# Nanobody replacements against a bacterial DUF1311 domain-containing protein

Target, a DUF1311 domain-containing protein from bacteria: MRAVIFILSLLALPLSAKNHPTAECRWLYDRMAALKLAIKQGDALGTREELARWQVEFHNKQCHQYDY

Starting nanobody, numbered sequentially rather than by an antibody scheme: QVQLVESGGGPVEAGGSLRLSCAASGRTSGLLTLAWFRQAPGKEREFLSVLRWSSGSTSIADSVKGRFTMSRDPAKITVYLQMNGLKPEDTAVYYCAALRLYRSSGGGGLRYGDDWGQGTQVTVSS

Computed backbone of the complex, before any changes:
């Protein structure tokens, strides 16, 4: 006579949010993306050195852990 | 090249508020972001906030979230940092930085521009 209601616990599956970057890591990512685009479009060699410097900072702040 | 001029700094008592301004002039085409930083004596430069110019959307560093907000006036190409509940630890030189992606005239390629202001001093007394 009564329906079984054991199903609701499965509806609480963790909705994994993406690991959102901090504001600083987002800022670093956007700067590197702009530099990569400028390099791809034929920018000067000094831009490659600047990109490398910001890649070091991105690593030091552990920004790779986030989803962009 | 973009010229950035910060203003609105000065002395303020703890618990007080200030609004900093950063006015951009010169070559502002291709403006992607404007950001606020600060540097206290003997400390590394600290990221505070960024505004994406195309949308006006902002992101604030966790250390100041809830006290500092960023906004813009697109007609003046100006961004603001509203600082509330100021503490002596907020004493620093505050800098604004602009990121641009623009086309160079001679080669037709995209170029990267990264310009910084001279800074404005904020001093919070207890």
């Amino acid at each position: 006579m009564r329906a079984v209601i054991f199903i609701l616990s499965l509806l609480a599956l963790p909705l994994s949010a993406k690991n959102h970057p901090t504001a600083e890591c987002r800022w670093l990512y956007d700067r590197m993306a702009a530099l990569k685009l400028a390099i791809k479009q034929g920018d000067a060699l000094g831009t490659r050195e600047e990109l490398a410097r910001w890649q070091v900072e991105f690593h030091n702040k552990q920004c790779h852990q986030y989803d962009y | 090249q973009v010229q950035l001029v910060e203003s609105g700094g000065g002395p303020v008592e703890a618990g007080g508020s200030l609004r900093l301004s950063c006015a951009a002039s010169g070559r502002t085409s291709g403006l992607l972001t404007l950001a606020w930083f600060r540097q206290a004596p003997g400390k590394e430069r600290e990221f505070l906030s960024v505004l994406r110019w195309s949308s006006g959307s902002t992101s604030i560093a966790d250390s100041v979230k809830g006290r500092f907000t960023m906004s813009r006036d697109p007609a003046k190409i100006t961004v603001y940092l509203q600082m509330n509940g100021l503490k002596p630890e907020d004493t620093a030189v505050y800098y604004c930085a602009a990121l641009r992606l623009y086309r160079s005239s001679g080669g037709g390629g995209l170029r990267y521009g990264d310009d910084w202001g001279q800074g404005t001093q904020v001093t919070v007394s207890s």

All structures and outcomes came from comparing computer-predicted complexes, and none was measured.

## Trial 1: p.Leu110Gly

The binder's Leu110, in CDR3, packed against target Leu37 and Gln41. With p.Leu110Gly, the binder was predicted to bind less avidly than the starting design, which remained the baseline. The variant could not be placed reliably on the target. Glycine has no side chain, so the replacement probably cost hydrophobic contact and loosened the loop.

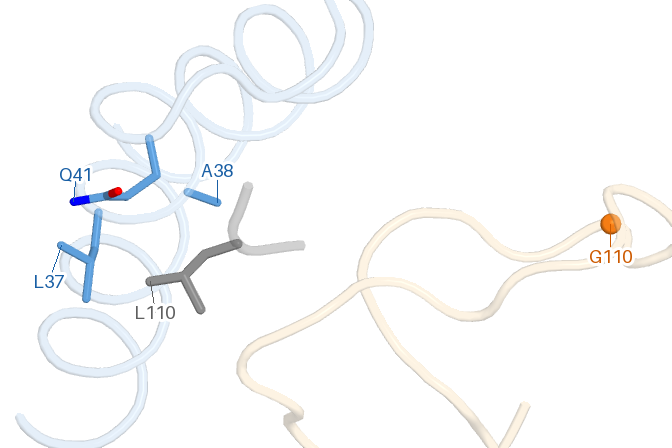
Close-up of p.Leu110Gly laid onto the baseline pose, with the old side chain gray, the new residue orange and target Leu37, Ala38 and Gln41 blue. Here and below, any dashes link polar atoms that lie close in one sampled model; some don't hold up in repeat predictions, and the text doesn't count them.

## Trial 2: p.Ala35Leu

The binder's Ala35, in CDR1, only grazed target Trp27. The p.Ala35Leu variant underperformed the baseline in predicted binding. No dependable pose emerged. Leucine may have been too bulky beside a tryptophan already surrounded by binder Phe37, Phe47 and Val50.

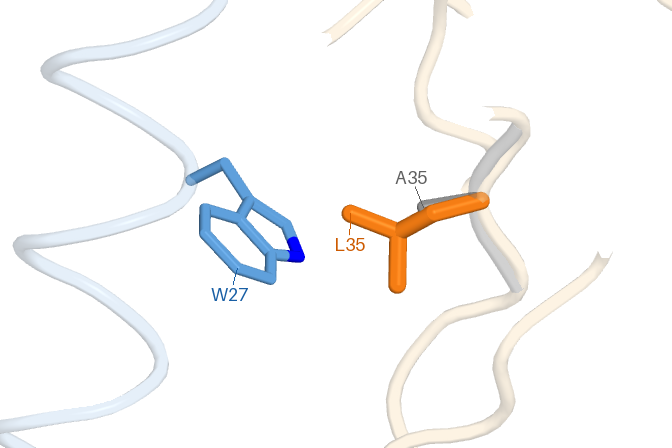
The p.Ala35Leu variant laid onto the baseline pose, beside target Trp27.

## Trial 3: p.Leu101Val and p.Leu110Phe

Both binder leucines lay in CDR3 and rested on target Leu37, with Leu110 also reaching Gln41. The computed outcome for the pair, relative to the baseline, was a loss. The binding arrangement became uncertain. Shortening one side chain while enlarging the other may have spoiled the fit around Leu37, but their effects could not be separated.

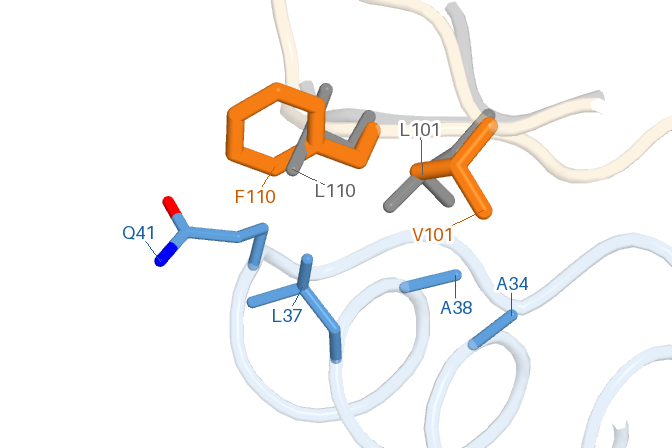
Close-up of p.Leu101Val and p.Leu110Phe with target Ala34, Leu37, Ala38 and Gln41.

## Trial 4: p.Leu110Asn and p.Arg111Tyr

In the binder's CDR3, Leu110 lay against target Leu37 and Gln41, and Arg111 against Asp43 in a target loop. In the double variant, the predicted hold on the target was weaker. Its position was unresolved. Asparagine put a polar group at a hydrophobic contact, and tyrosine removed a positive charge near an acid, so either could have contributed.

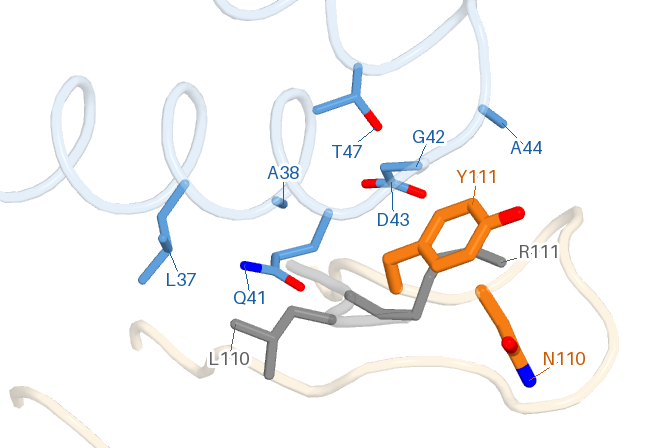
The p.Leu110Asn and p.Arg111Tyr variant laid onto the baseline pose, with target Leu37, Ala38, Gln41, Asp43 and nearby residues.

## Trial 5: p.Tyr112Asn

The binder's Tyr112, in CDR3, hydrogen-bonded to target Arg31 and Glu50 and packed against Leu35 and Glu50. When modeled, p.Tyr112Asn appeared to impair binding. The prediction did not settle on a trustworthy complex. Asparagine can form hydrogen bonds, but it probably lacked the reach and broad nonpolar surface of the ring.

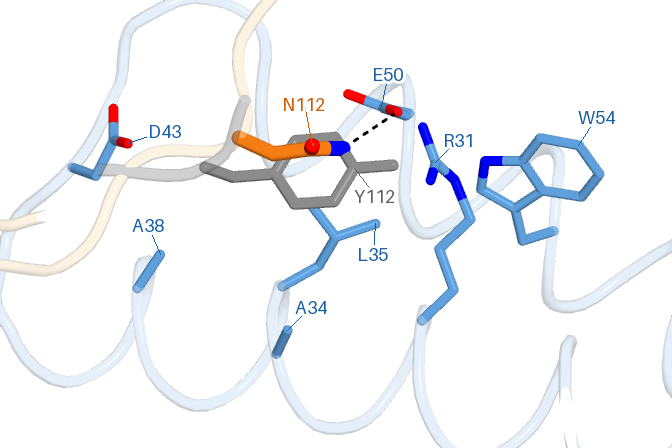
Close-up of p.Tyr112Asn with target Arg31, Ala34, Leu35, Glu50 and nearby residues.

## Trial 6: p.Leu101Tyr

The binder's Leu101 contacted target Leu37 from CDR3. Introducing p.Leu101Tyr yielded a binder expected to grip less firmly than the baseline. This variant also lacked a reliable pose. A long, rigid ring may have fitted poorly against the target helix.

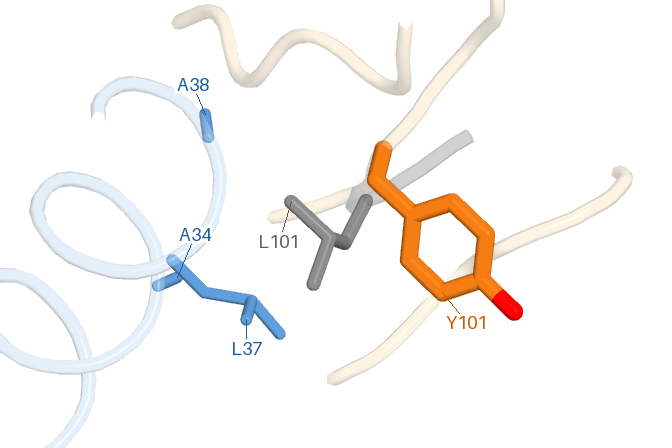
The p.Leu101Tyr variant laid onto the baseline pose, with target Ala34, Leu37 and Ala38.

## Trial 7: p.Leu99Asp and p.Asp114Asn

In the binder's CDR3, Leu99 packed against target Arg31, while Asp114 formed a salt bridge with that arginine but sat near the like-charged target Glu50. With both replacements, the binder was predicted to bind more avidly, and this variant became the baseline.

Asp99 only brushed Arg31, Asn114 made marginal contact with Arg31 and Glu50, and binder Tyr112 lost its hydrogen bond to Glu50. These contacts did not explain the gain. Possibly, moving the negative charge relieved repulsion from Glu50 while keeping an acid near Arg31, though neither replacement could be credited alone.

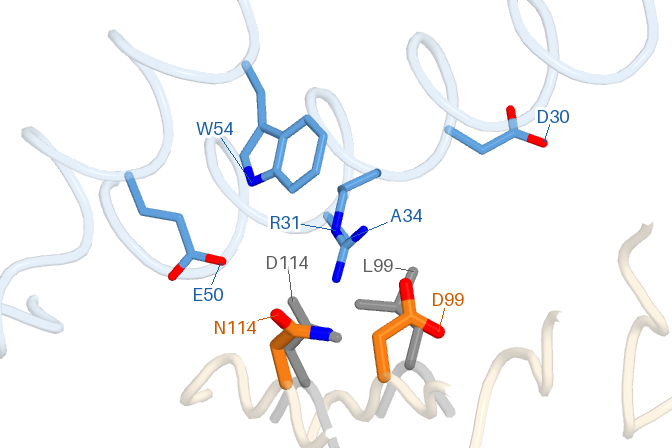
Close-up of p.Leu99Asp and p.Asp114Asn with target Asp30, Arg31, Ala34, Glu50 and Trp54.

## Trial 8: p.Leu110Phe

The binder's Leu110 still sat against target Leu37 and Gln41. Predicted binding of the p.Leu110Phe variant fell short of the baseline. Phenylalanine packed against Ala38 and Gln41 but gave up Leu37. Hydrophobicity alone was apparently insufficient, with branched leucine fitting this surface better than a flat ring.

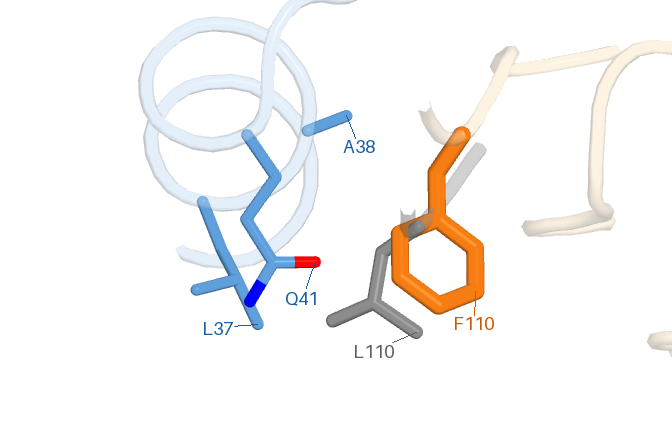
Close-up of p.Leu110Phe with target Leu37, Ala38 and Gln41.

## Trial 9: p.Tyr112Phe

The binder's Tyr112 now hydrogen-bonded to target Arg31 and packed against Arg31, Ala34 and Leu35. The computed outcome for p.Tyr112Phe was a gain over the baseline, and the replacement was carried forward.

Phenylalanine kept the packing on Ala34 and Leu35 without the hydrogen bond. The hydroxyl may have cost more to remove from water than its bond repaid. In this new baseline, binder Asp99 also formed a salt bridge with Arg31.

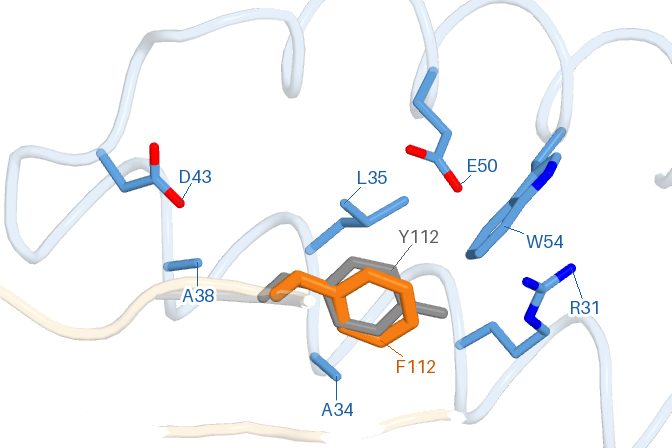
Close-up of p.Tyr112Phe with target Arg31, Ala34, Leu35, Glu50 and nearby residues.

## Trial 10: p.Phe112Leu

The ring of binder Phe112 covered target Ala34 and Leu35. In the p.Phe112Leu variant, the modeled hold on the target was much weaker. Leucine reached Leu35 but no longer packed on Ala34. Together with the asparagine result, this suggested that the site needed the breadth of an aromatic ring.

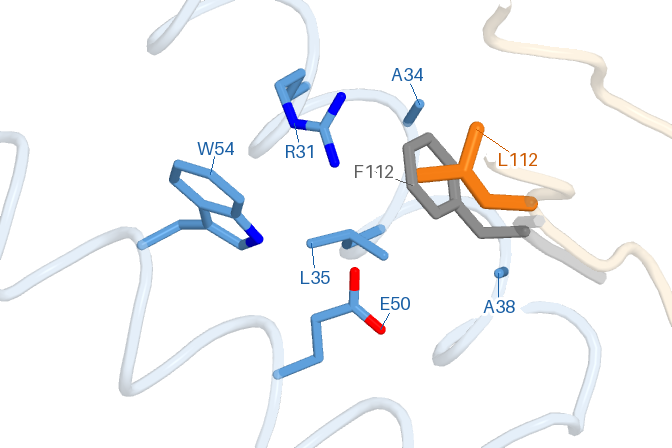
Close-up of p.Phe112Leu with target Arg31, Ala34, Leu35 and nearby residues.

## Trial 11: p.Leu110Gly

Binder Leu110, which packed against target Leu37 and Gln41, was replaced with glycine in the updated baseline. When modeled, p.Leu110Gly appeared to weaken binding. This time a pose was obtained, in which the Gly110 backbone hydrogen-bonded to Gln41 and binder Leu101 gained packing on Leu37. These contacts apparently could not make up for the missing side chain.

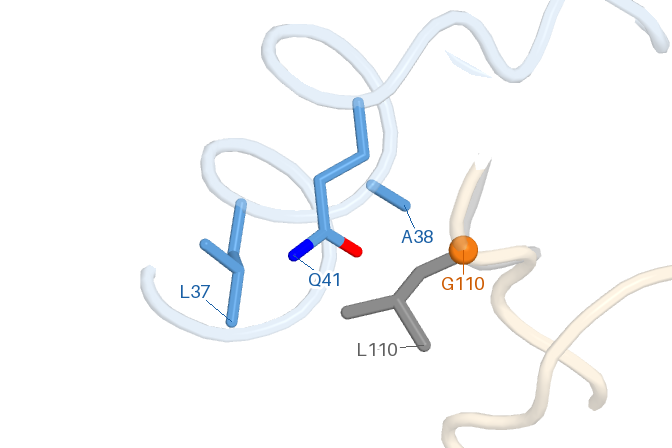
Close-up of p.Leu110Gly with target Leu37, Ala38 and Gln41.

## Trial 12: p.Gly108Val

The binder's Gly108, in CDR3, made only glancing contact with target Gln41. The p.Gly108Val replacement yielded a binder predicted to grip less firmly than the baseline.

The pose shifted, and Val108 packed against target Leu45. New hydrogen bonds joined binder Asp99 to target Trp27 and the binder's Leu110 backbone to target Thr47, while binder Arg103 formed a salt bridge with target Asp43. However, Leu110 lost its packing on Leu37 and Gln41, and Phe112 lost Ala34. The original helix packing was probably worth more than the new contacts, and it may have depended on glycine's flexibility.

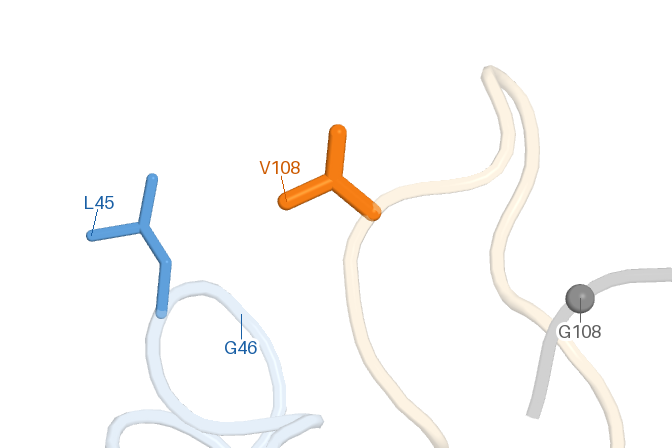
Close-up of p.Gly108Val with the old binder laid onto the new pose, beside target Leu45 and Gly46.

## Trial 13: p.Asp99Tyr and p.Gly108Val

The binder's Asp99 formed a salt bridge with target Arg31, and its Gly108 lay at the edge of target Gln41. With both replacements, the binder was expected to bind far less avidly than the baseline. No credible pose remained. Valine had already been unfavorable alone, and losing the salt bridge plausibly added to the damage.

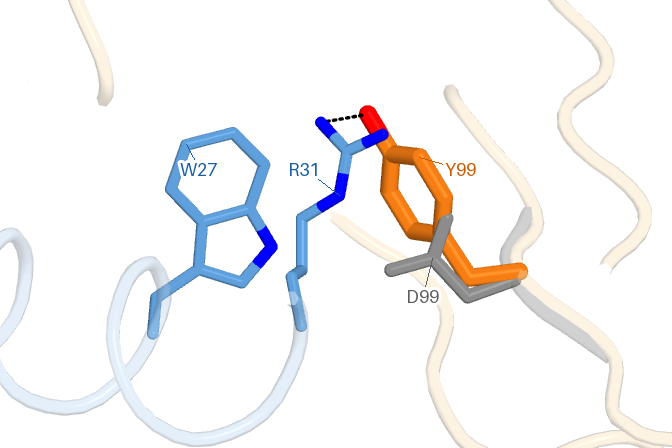
Close-up of p.Asp99Tyr with target Trp27 and Arg31.

## Trial 14: p.Asp99Leu

This trial exchanged binder Asp99, the salt-bridge partner of target Arg31, for the original leucine. The p.Asp99Leu variant greatly underperformed the baseline in predicted binding. It could not be positioned with confidence. The starting design had paired Leu99 with Asp114, whereas this variant had an acid at neither position, which probably left Arg31 without a countercharge.

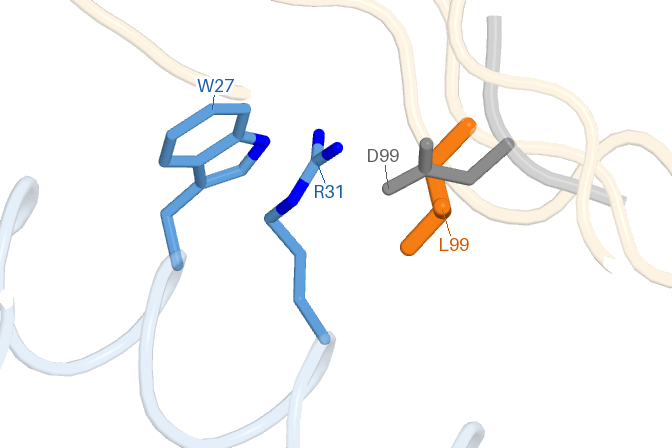
Close-up of p.Asp99Leu with target Trp27 and Arg31.

## Trial 15: p.Asp99Trp

Binder Asp99, still paired with target Arg31, was replaced with tryptophan. Against the baseline, the computed outcome was a large loss. The complex was again poorly defined. Aromatic rings can stack against arginine, but here charge seemed to matter more, and the added bulk may have caused crowding.

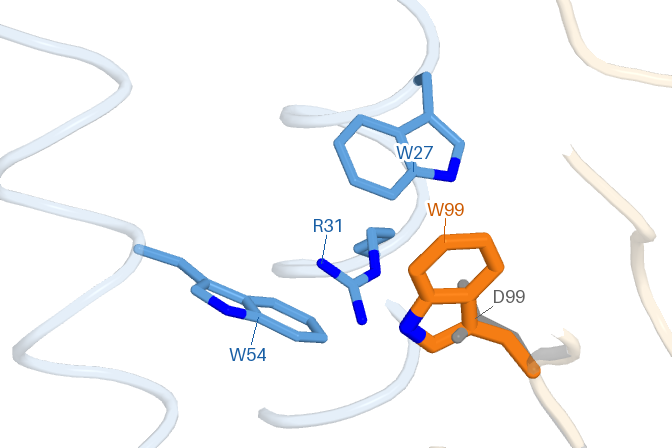
The p.Asp99Trp variant laid onto the baseline pose, with target Trp27, Arg31 and Trp54.

## Trial 16: p.Leu32Arg

The binder's Leu32, in CDR1, scarcely reached target Ala34. In the p.Leu32Arg variant, the predicted hold on the target was stronger, and it became the baseline.

Arginine packed against Ala34 and hydrogen-bonded to the backbone of target Asp30, while binder Asn114 gained a hydrogen bond to target Arg31. The longer side chain probably helped by providing both a nonpolar stem and a hydrogen-bonding tip at an underused position.

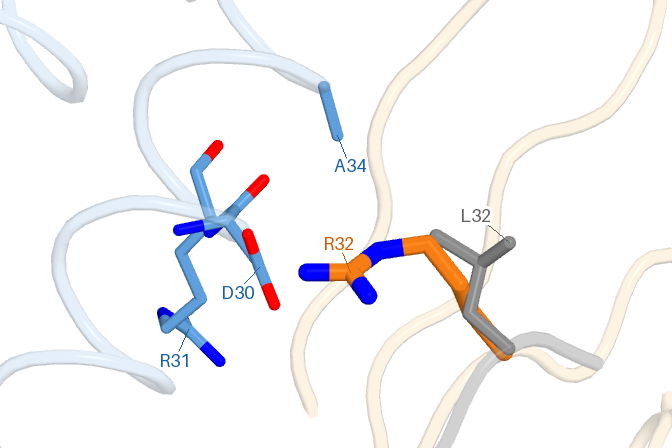
Close-up of p.Leu32Arg with target Asp30, Arg31 and Ala34.

## Trial 17: p.Leu110Glu

The binder's Leu110 packed against target Leu37, Ala38 and Gln41, and its backbone hydrogen-bonded to that of Gln41. When modeled, p.Leu110Glu appeared to impair binding severely. No reliable pose was found. Burying a charge against this largely nonpolar patch was probably costly.

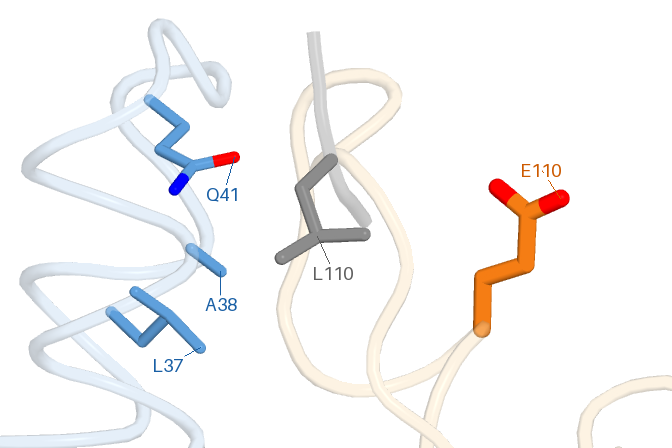
The p.Leu110Glu variant laid onto the baseline pose, with target Leu37, Ala38 and Gln41.

## The final design

The best design came from trial 16 and carried p.Leu32Arg, p.Leu99Asp, p.Tyr112Phe and p.Asp114Asn. It was predicted to bind far better than the starting design, with moderate confidence in its interface.

Final sequence: QVQLVESGGGPVEAGGSLRLSCAASGRTSGLRTLAWFRQAPGKEREFLSVLRWSSGSTSIADSVKGRFTMSRDPAKITVYLQMNGLKPEDTAVYYCAADRLYRSSGGGGLRFGNDWGQGTQVTVSS

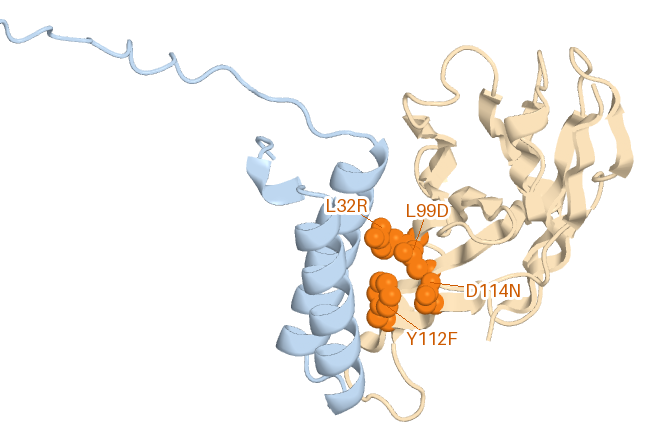
The whole final complex, with the target pale blue, the binder pale orange and side chains that differ from the start shown as orange spheres.

## What this target wants from a binder

The predictions favored close packing along the target helix from Ala23 to Gln41. At one end, binder Phe37, Phe47 and Val50 covered Trp27, Phe47 also met Ala23 and Glu24, and Ser59 touched Ala23. These binder positions were never varied, but nearby position 35 did better with alanine than leucine.

In the middle, the predictions favored an acid at binder position 99 facing target Arg31, alongside neutral Asn114, which avoided placing a negative charge near target Glu50. Position 112 did best with phenylalanine's nonpolar ring over target Arg31, Ala34 and Leu35. Arginine at position 32 reached target Ala34 and the Asp30 backbone.

At the other end, leucine at binder position 110 outperformed every alternative tried against target Leu37, Ala38 and Gln41. Leu101 and Gly108 were also best left in place, and binder Arg103 hydrogen-bonded to Gln41.

The predictions disfavored leaving Arg31 without an acidic partner, shrinking the side chain at 112, changing the size or polarity of 110, and adding bulk at 35, 101 or 108. Extra polar contacts did not compensate when the helix packing was lost.